Scientist: The target is phosphopantetheine adenylyltransferase from Dehalococcoides mccartyi: MIAIYPGRFDPVTLGHLSVARRASGFCDRLIIAVFDNPAKPGLFTAAERVDLIKQSVKDLPNVEVHSFSGLMVNFARRMGVSLIIRGLRVGADFEREMEMYVMNRRLDEGIELCCLFSEPQYQYLSASLIKEVVMLGGDSSGLISEHVADALKNKLASA

The starting nanobody, numbered sequentially along its chain, is: EVKLVESGGGLVQPGGSLRLSCAASGGDFDEFSMGWYRQTPGKQRDLVADIFTDGTTDYGDSVKGRFTISRDNTKNTVYLQMNSLKPEDTAVYYCARIEVLDGEWNVSFILYWGQGTQVTVSS

Predicted structure:
Amino acid sequence: MIAIYPGRFDPVTLGHLSVARRASGFCDRLIIAVFDNPAKPGLFTAAERVDLIKQSVKDLPNVEVHSFSGLMVNFARRMGVSLIIRGLRVGADFEREMEMYVMNRRLDEGIELCCLFSEPQYQYLSASLIKEVVMLGGDSSGLISEHVADALKNKLASA
Amino acid sequence: EVKLVESGGGLVQPGGSLRLSCAASGGDFDEFSMGWYRQTPGKQRDLVADIFTDGTTDYGDSVKGRFTISRDNTKNTVYLQMNSLKPEDTAVYYCARIEVLDGEWNVSFILYWGQGTQVTVSS
Repeated sequence: MIAIYPGRFDPVTLGHLSVARRASGFCDRLIIAVFDNPAKPGLFTAAERVDLIKQSVKDLPNVEVHSFSGLMVNFARRMGVSLIIRGLRVGADFEREMEMYVMNRRLDEGIELCCLFSEPQYQYLSASLIKEVVMLGGDSSGLISEHVADALKNKLASA
Repeated sequence: EVKLVESGGGLVQPGGSLRLSCAASGGDFDEFSMGWYRQTPGKQRDLVADIFTDGTTDYGDSVKGRFTISRDNTKNTVYLQMNSLKPEDTAVYYCARIEVLDGEWNVSFILYWGQGTQVTVSS
């Protein structure tokens, strides 16, 4: 069973990594798929985001990291994926995921959706919150990996 | 309300050409990616071509080099130029409007569909 975990990951957080690590435990291969959106450039390039995630998951031999820029379902089909992993933090996430699943059935009848709840300590974590914390000189321990924190400080300092 | 109207389908001989058009309304056209998908009876809809907001494109493997997607943002229209048509290109062709919800936690895609236009390639 090959699964995909798509997201922006700008940057990757411990909340994202918690979902990825748990998903890797019940699939043969997990592809962490970094969405490269030209309409919404990130703080980090897609290549930088892929590299930061690769460093975070190098201890997981069944995990790959790739970027993609088109429809997630078309990328998933090309990669032979049968399962999409999503993270849920709050009730609004569930409702949104259910709507998207129903609307997209015509394209993805062979692909299933698996939602994992965030662990409680990550329920309100976001990349935007972390960027703000680091910008104000706050402590990001327990929110992002140390190498991600270093990369984020360097990006914000060179602005 | 989203409205997509396809035109240009029809019967054509193998090796022939057709140009499909899709007129879009319901929002700012240049904010959306657009695509063409096709479906034969009993099968799911397959990618023919996508064109993204930055003008980059993606094609299904079976149509690469033969089909060209383009858009005219002043006319709110997306086109599919189909050359060197084969009998296996026979299908209903659907125009799609693609909205990307690029959230910090999850990325999602919403697709809106036209009614479809029939393309038949036969001797």

Colleague: Every structure and outcome here comes from comparing computer predictions of the interface, not from measurement.

Scientist: Would p.Phe52Asp, in the binder's CDR2 loop, hurt how it sticks to the target?

Colleague: Yes, it's predicted to hurt badly. Phe52 rests against target Gly70, whereas the aspartate variant has no reliable pose. A small charged group is probably a poor substitute for that broad ring.

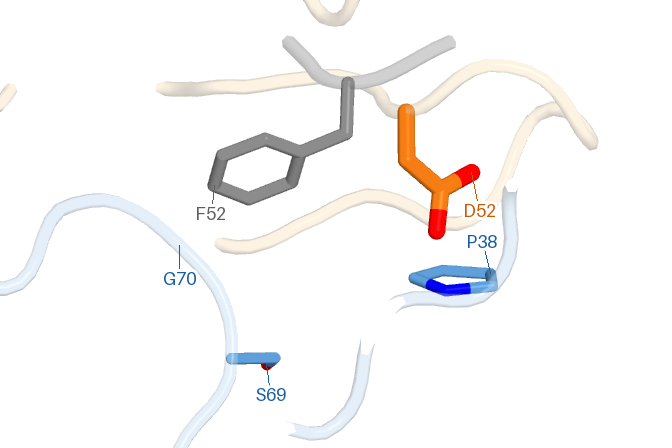
The p.Phe52Asp swap, old side chain gray and new orange, with target Pro38, Ser69 and Gly70 in blue. In every panel, a dashed line is a polar contact in that particular model; the description keeps to bonds found in a majority of the models.

Scientist: Describe the change in predicted affinity from p.Thr56Arg, also in CDR2.

Colleague: Predicted affinity rises. Threonine has no steady partner, but the longer, positive arginine forms a salt bridge with target Asp36 and a hydrogen bond to Ser69. Binder Phe52 also gains contact with target Pro38 and Ser69. This becomes the current lead.

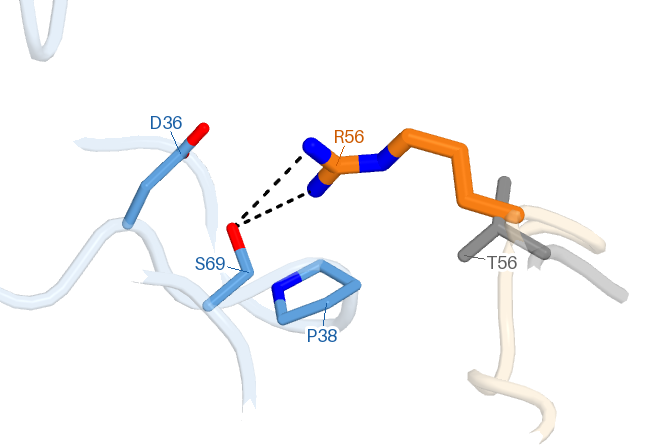
The p.Thr56Arg swap beside target Asp36, Pro38 and Ser69.

Scientist: Before I order p.Asp102Tyr, in CDR3, does it hurt binding?

Colleague: Yes, predicted binding suffers. Tyrosine keeps the hydrogen bond to target Asn37 but, being uncharged, loses the salt bridge with Arg8. Binder Glu104 also loses its hydrogen bonds to target Ser128, so the cost may extend along the loop.

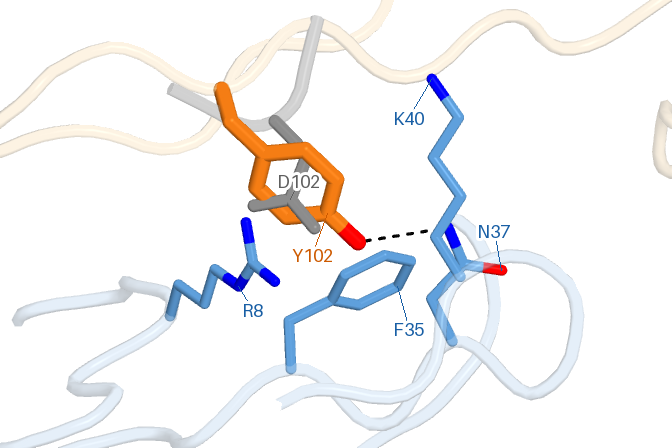
The p.Asp102Tyr swap among target Arg8, Phe35, Asn37 and Lys40.

Scientist: Does p.Phe52Ser bring stronger binding than the current lead's?

Colleague: No, modelled binding weakens sharply. Phenylalanine covers target Pro38, Ser69 and Gly70, while serine only grazes Pro38. Since neutral serine and charged aspartate both do badly, losing the ring is the likely common cause.

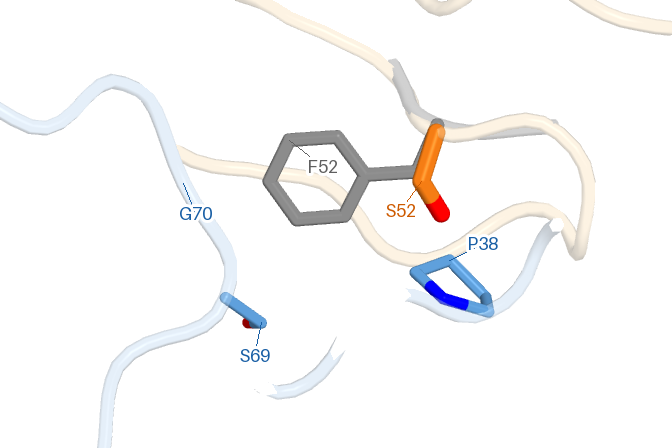
The p.Phe52Ser swap near target Pro38, Ser69 and Gly70.

Scientist: Gain, loss or no change from p.Leu101Ile in CDR3?

Colleague: No real change is predicted. Leucine merely brushes target Arg96 and isoleucine has no lasting contact, so little seems at stake. Leu101 stays.

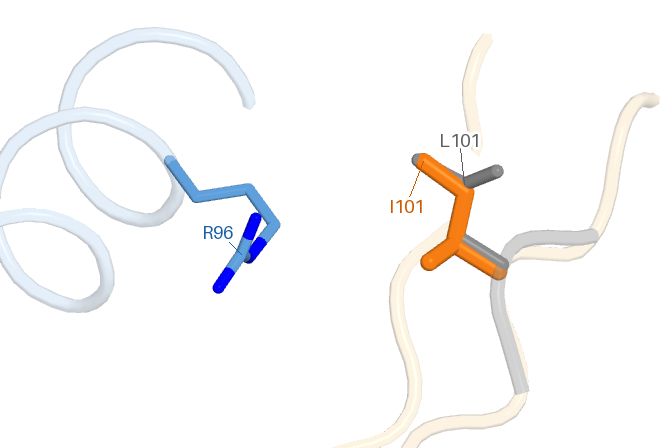
The p.Leu101Ile swap near target Arg96.

Scientist: Is p.Glu104Asp + p.Ser108Tyr, both in CDR3, harmful or helpful?

Colleague: Helpful, by the predictions. The shorter Asp104 keeps hydrogen bonds to target Ser128, though not to Ala127's backbone. Ser108 hydrogen-bonds to target Arg86 and touches Met100; tyrosine instead spreads over Arg96, Glu97 and Met100 and hydrogen-bonds to Glu97. That wider coverage may help, but neither swap is tested alone. Both enter the current lead.

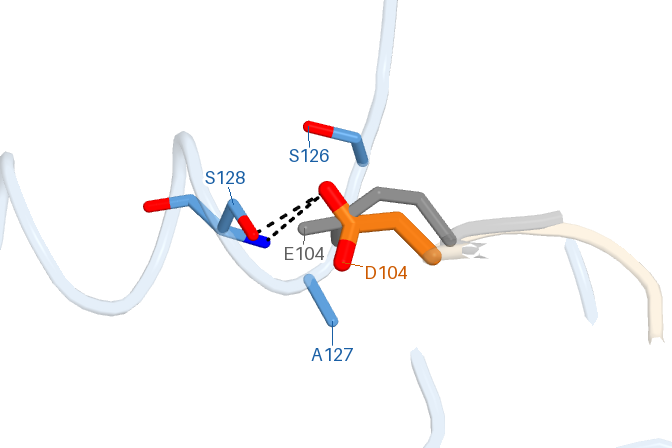
The p.Glu104Asp swap beside target Ser126, Ala127 and Ser128.

Scientist: Would p.Trp105Asp, in the same loop, hurt the binder's hold?

Colleague: No, it's predicted to have no real effect. Tryptophan lies against target Gly15, His16, Val19, Gly87 and Arg89, while aspartate just touches and hydrogen-bonds to His16. Binder Asn106 loses contacts too, but Asp104 gains hydrogen bonds to target Ser126 and Ala127's backbone, perhaps compensating. Trp105 stays, though its bulk appears dispensable.

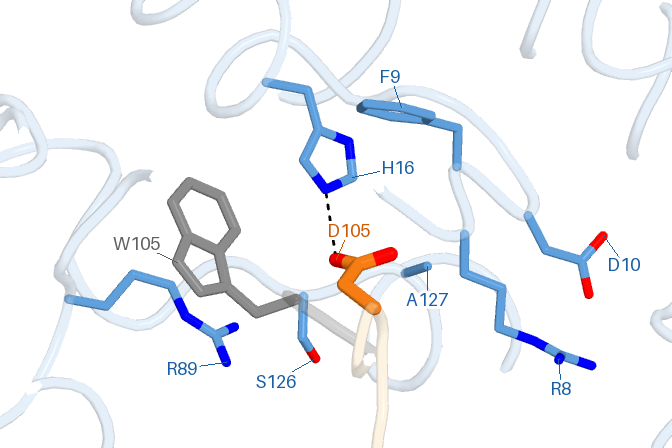
The p.Trp105Asp swap with target His16, Arg89, Ser126 and Ala127.

Scientist: Does p.Leu101Gln + p.Asp104Leu bind more strongly than the current lead?

Colleague: No, expected binding is about equal. Gln101 turns a glancing contact with target Arg96 into a hydrogen bond. Leu104 gives up the bonds to target Ser128, settling against Thr13, His16, Leu125 and Ser126, with its backbone bonded to His16. Gains and losses may cancel, and neither swap is kept.

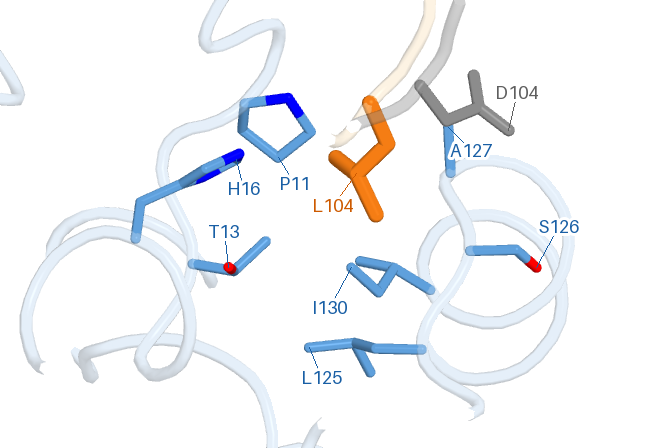
The p.Asp104Leu swap among target Thr13, His16, Leu125 and Ser126.

Scientist: Before I order the CDR3 variant p.Asp104Ser + p.Ile110Asn + p.Leu111Glu, does it hurt binding?

Colleague: Yes, predicted binding suffers greatly, and the pose shifts. Ser104 leaves target Ser128 for Arg86 and Glu97. Asn110 loses isoleucine's faint contact with target Arg96, and Glu111 loses leucine's contacts with Leu71 and Met103. Putting a charge against that greasy patch is a plausible culprit, though the swaps aren't separated.

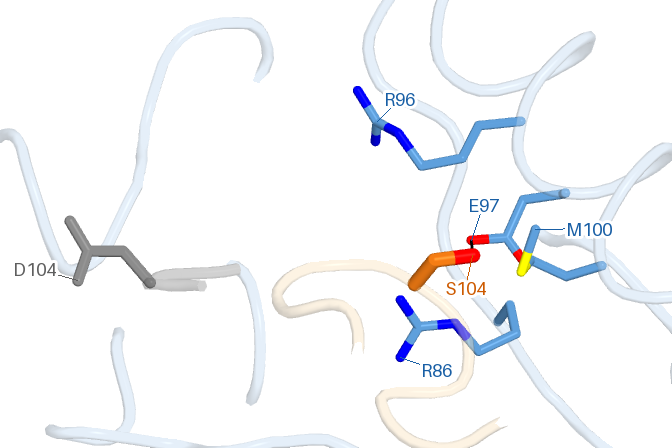
The p.Asp104Ser swap, with the old binder laid onto the new pose, near target Arg86, Arg96, Glu97 and Met100.

Scientist: Does p.Asp54Met + p.Arg56Phe + p.Asp104Ser strengthen binding?

Colleague: No, computed binding weakens. In CDR2, Met54 keeps contact with target Pro38 and adds Ala39, while Phe56 trades the Asp36 salt bridge for contact with Ser69 and Gly70. Ser104 loses the hydrogen bonds to target Ser128 and only skims the surface. The added packing apparently cannot repay the lost polar contacts.

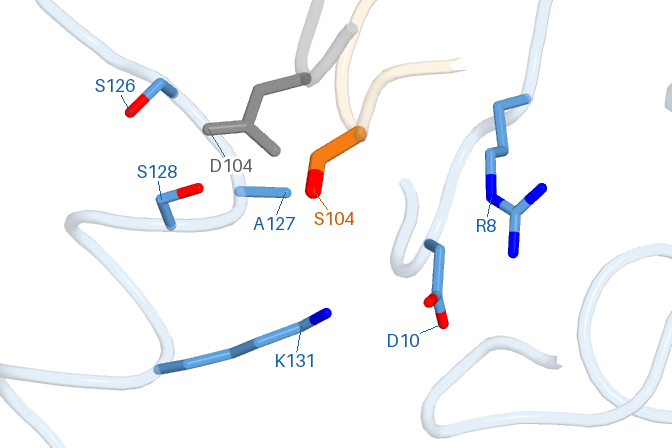
The p.Asp104Ser swap near target Arg8, Asp10, Ala127 and Ser128.

Scientist: Gain, loss or no change from p.Asp102Tyr, now on the current lead?

Colleague: Essentially no predicted change this time. Tyrosine again loses the salt bridge with target Arg8 and keeps the Asn37 hydrogen bond, and here it adds contact with Phe35. Binder position 104, now aspartate, keeps its bonds to target Ser128, which might explain the milder result. Asp102 stays.

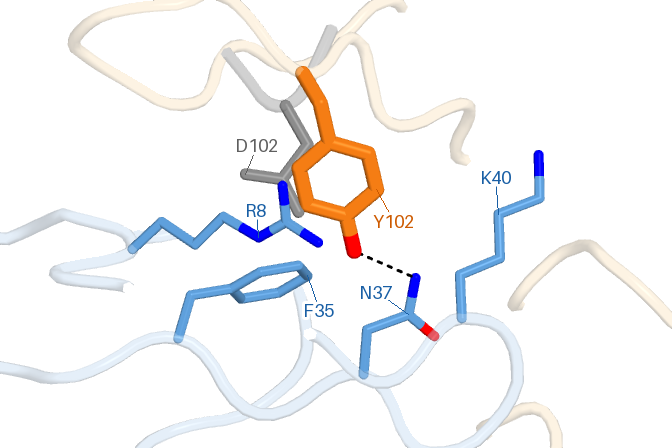
The p.Asp102Tyr swap beside target Arg8, Phe35, Asn37 and Lys40.

Scientist: Is p.Arg56Asp harmful or helpful?

Colleague: Harmful, according to the prediction. The salt bridge with target Asp36 disappears, and the new aspartate finds no steady partner. This single swap supports the idea that a long, positive side chain suits the spot facing that acid.

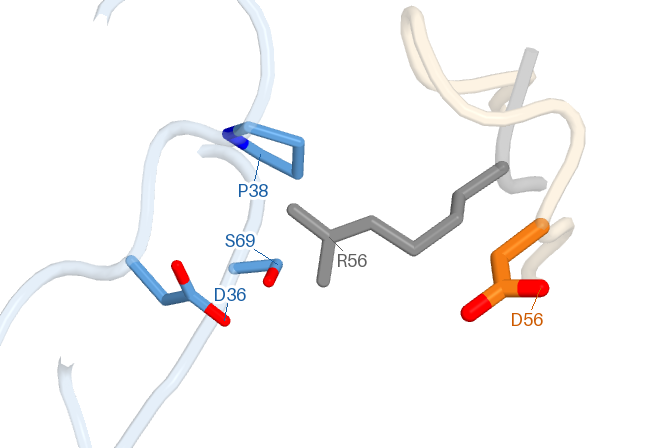
The p.Arg56Asp swap near target Asp36, Pro38 and Ser69.

Scientist: Would p.Trp105Asp + p.Phe109Gln + p.Ile110Tyr, all in CDR3, hurt how the binder sticks?

Colleague: No, it's actually predicted to help. Asp105 exchanges tryptophan's broad contacts for a salt bridge with target Arg89. Gln109 loses phenylalanine's contacts with target Phe35 and Met100, but stays against Leu71 and Met72 and hydrogen-bonds to the backbone of Gly70 and Met72. Tyr110 lies on target Glu99 and Met100, where isoleucine hardly reaches Arg96. Because p.Trp105Asp alone is neutral, the gain probably needs one or both of the other swaps. All three join the current lead.

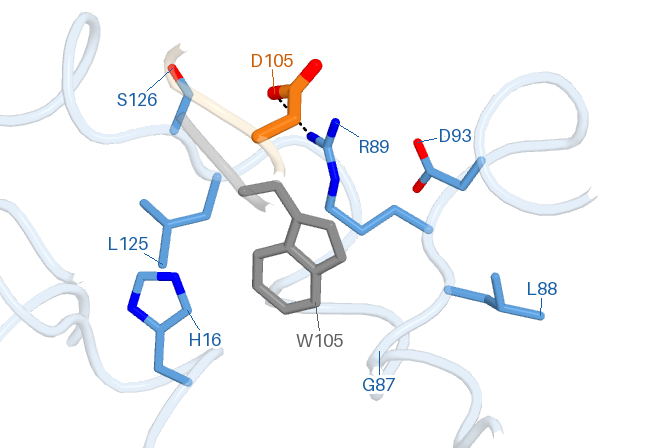
The p.Trp105Asp swap among target His16, Gly87, Arg89 and Asp93.

Scientist: Describe the change in predicted affinity from p.Asp102Trp + p.Asn106Trp in CDR3.

Colleague: Predicted affinity falls steeply. Trp102 touches target Asn37 and Lys40, but loses the hydrogen bonds to them, the Arg8 salt bridge and the Phe35 contact. Trp106 meets target Arg96, replacing asparagine's light contacts around Arg86 and Glu97. These large rings may fit the polar surroundings poorly, though either could be responsible.

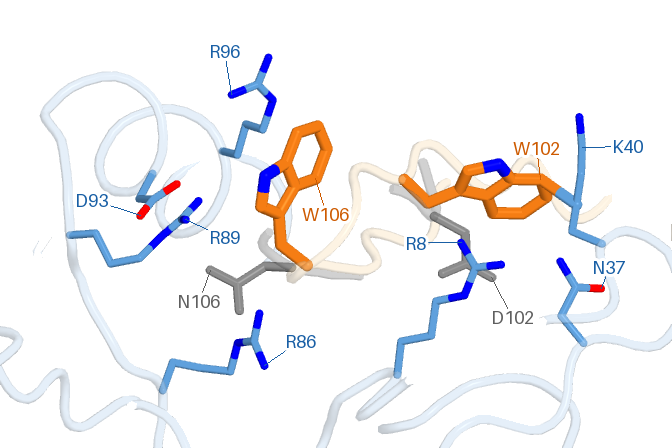
The p.Asp102Trp + p.Asn106Trp swaps with target Arg8, Asn37, Lys40, Arg86 and Arg96.

Scientist: Before p.Asp28Thr + p.Arg56Ser + p.Asp102Glu goes on the order sheet, does it hurt binding?

Colleague: Yes, binding is expected to suffer. Binder position 28, in CDR1, has no stable contact either way, and Glu102 preserves the links to target Arg8, Asn37 and Lys40. Ser56 loses arginine's bonds to target Asp36 and Ser69, making it the likeliest cause, in line with the other Arg56 replacements.

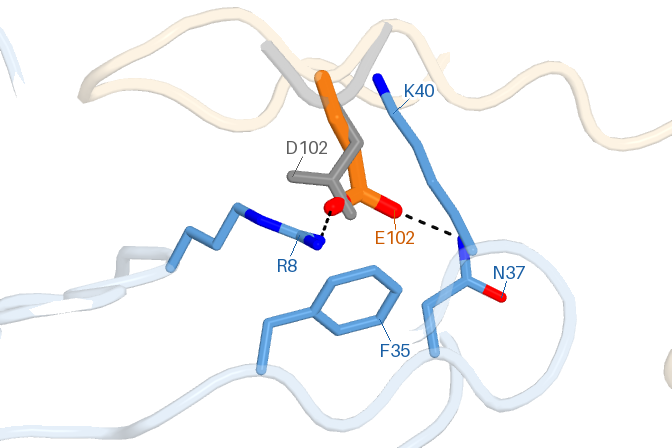
The p.Asp102Glu swap among target Arg8, Phe35, Asn37 and Lys40.

Scientist: Which design comes out best overall?

Colleague: The one carrying p.Thr56Arg + p.Glu104Asp + p.Trp105Asp + p.Ser108Tyr + p.Phe109Gln + p.Ile110Tyr. It has a confidently modelled interface and is predicted to bind far better than the start. Its sequence is: EVKLVESGGGLVQPGGSLRLSCAASGGDFDEFSMGWYRQTPGKQRDLVADIFTDGRTDYGDSVKGRFTISRDNTKNTVYLQMNSLKPEDTAVYYCARIEVLDGDDNVYQYLYWGQGTQVTVSS

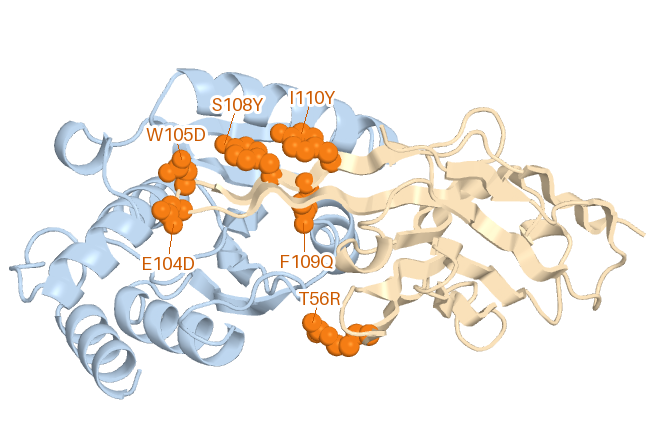
The whole final complex, target pale blue and binder pale orange, with side chains that differ from the start as orange spheres.

Scientist: So what does this target want from a binder?

Colleague: In CDR2, the predictions favor an aromatic ring at binder position 52, against target Pro38, Ser69 and Gly70, and arginine at 56, facing target Asp36. Single swaps support both.

In CDR3, they favor an acid at 102 near target Arg8, although tyrosine is tolerated in one background. On the evidence of combined swaps, they also favor tyrosines at 108 and 110 around target Met100, glutamine at 109 bonding to the target's backbone, and hydrophobic leucine at 111 against target Leu71 and Met103. Aspartates at 104 and 105 suit target Ser128 and Arg89, but those binder positions, like 101, appear more forgiving.

The predictions argue against small polar residues at 52 and against removing the positive charge at 56. Less certainly, they warn against a charge at 111 and tryptophans at 102 and 106 together.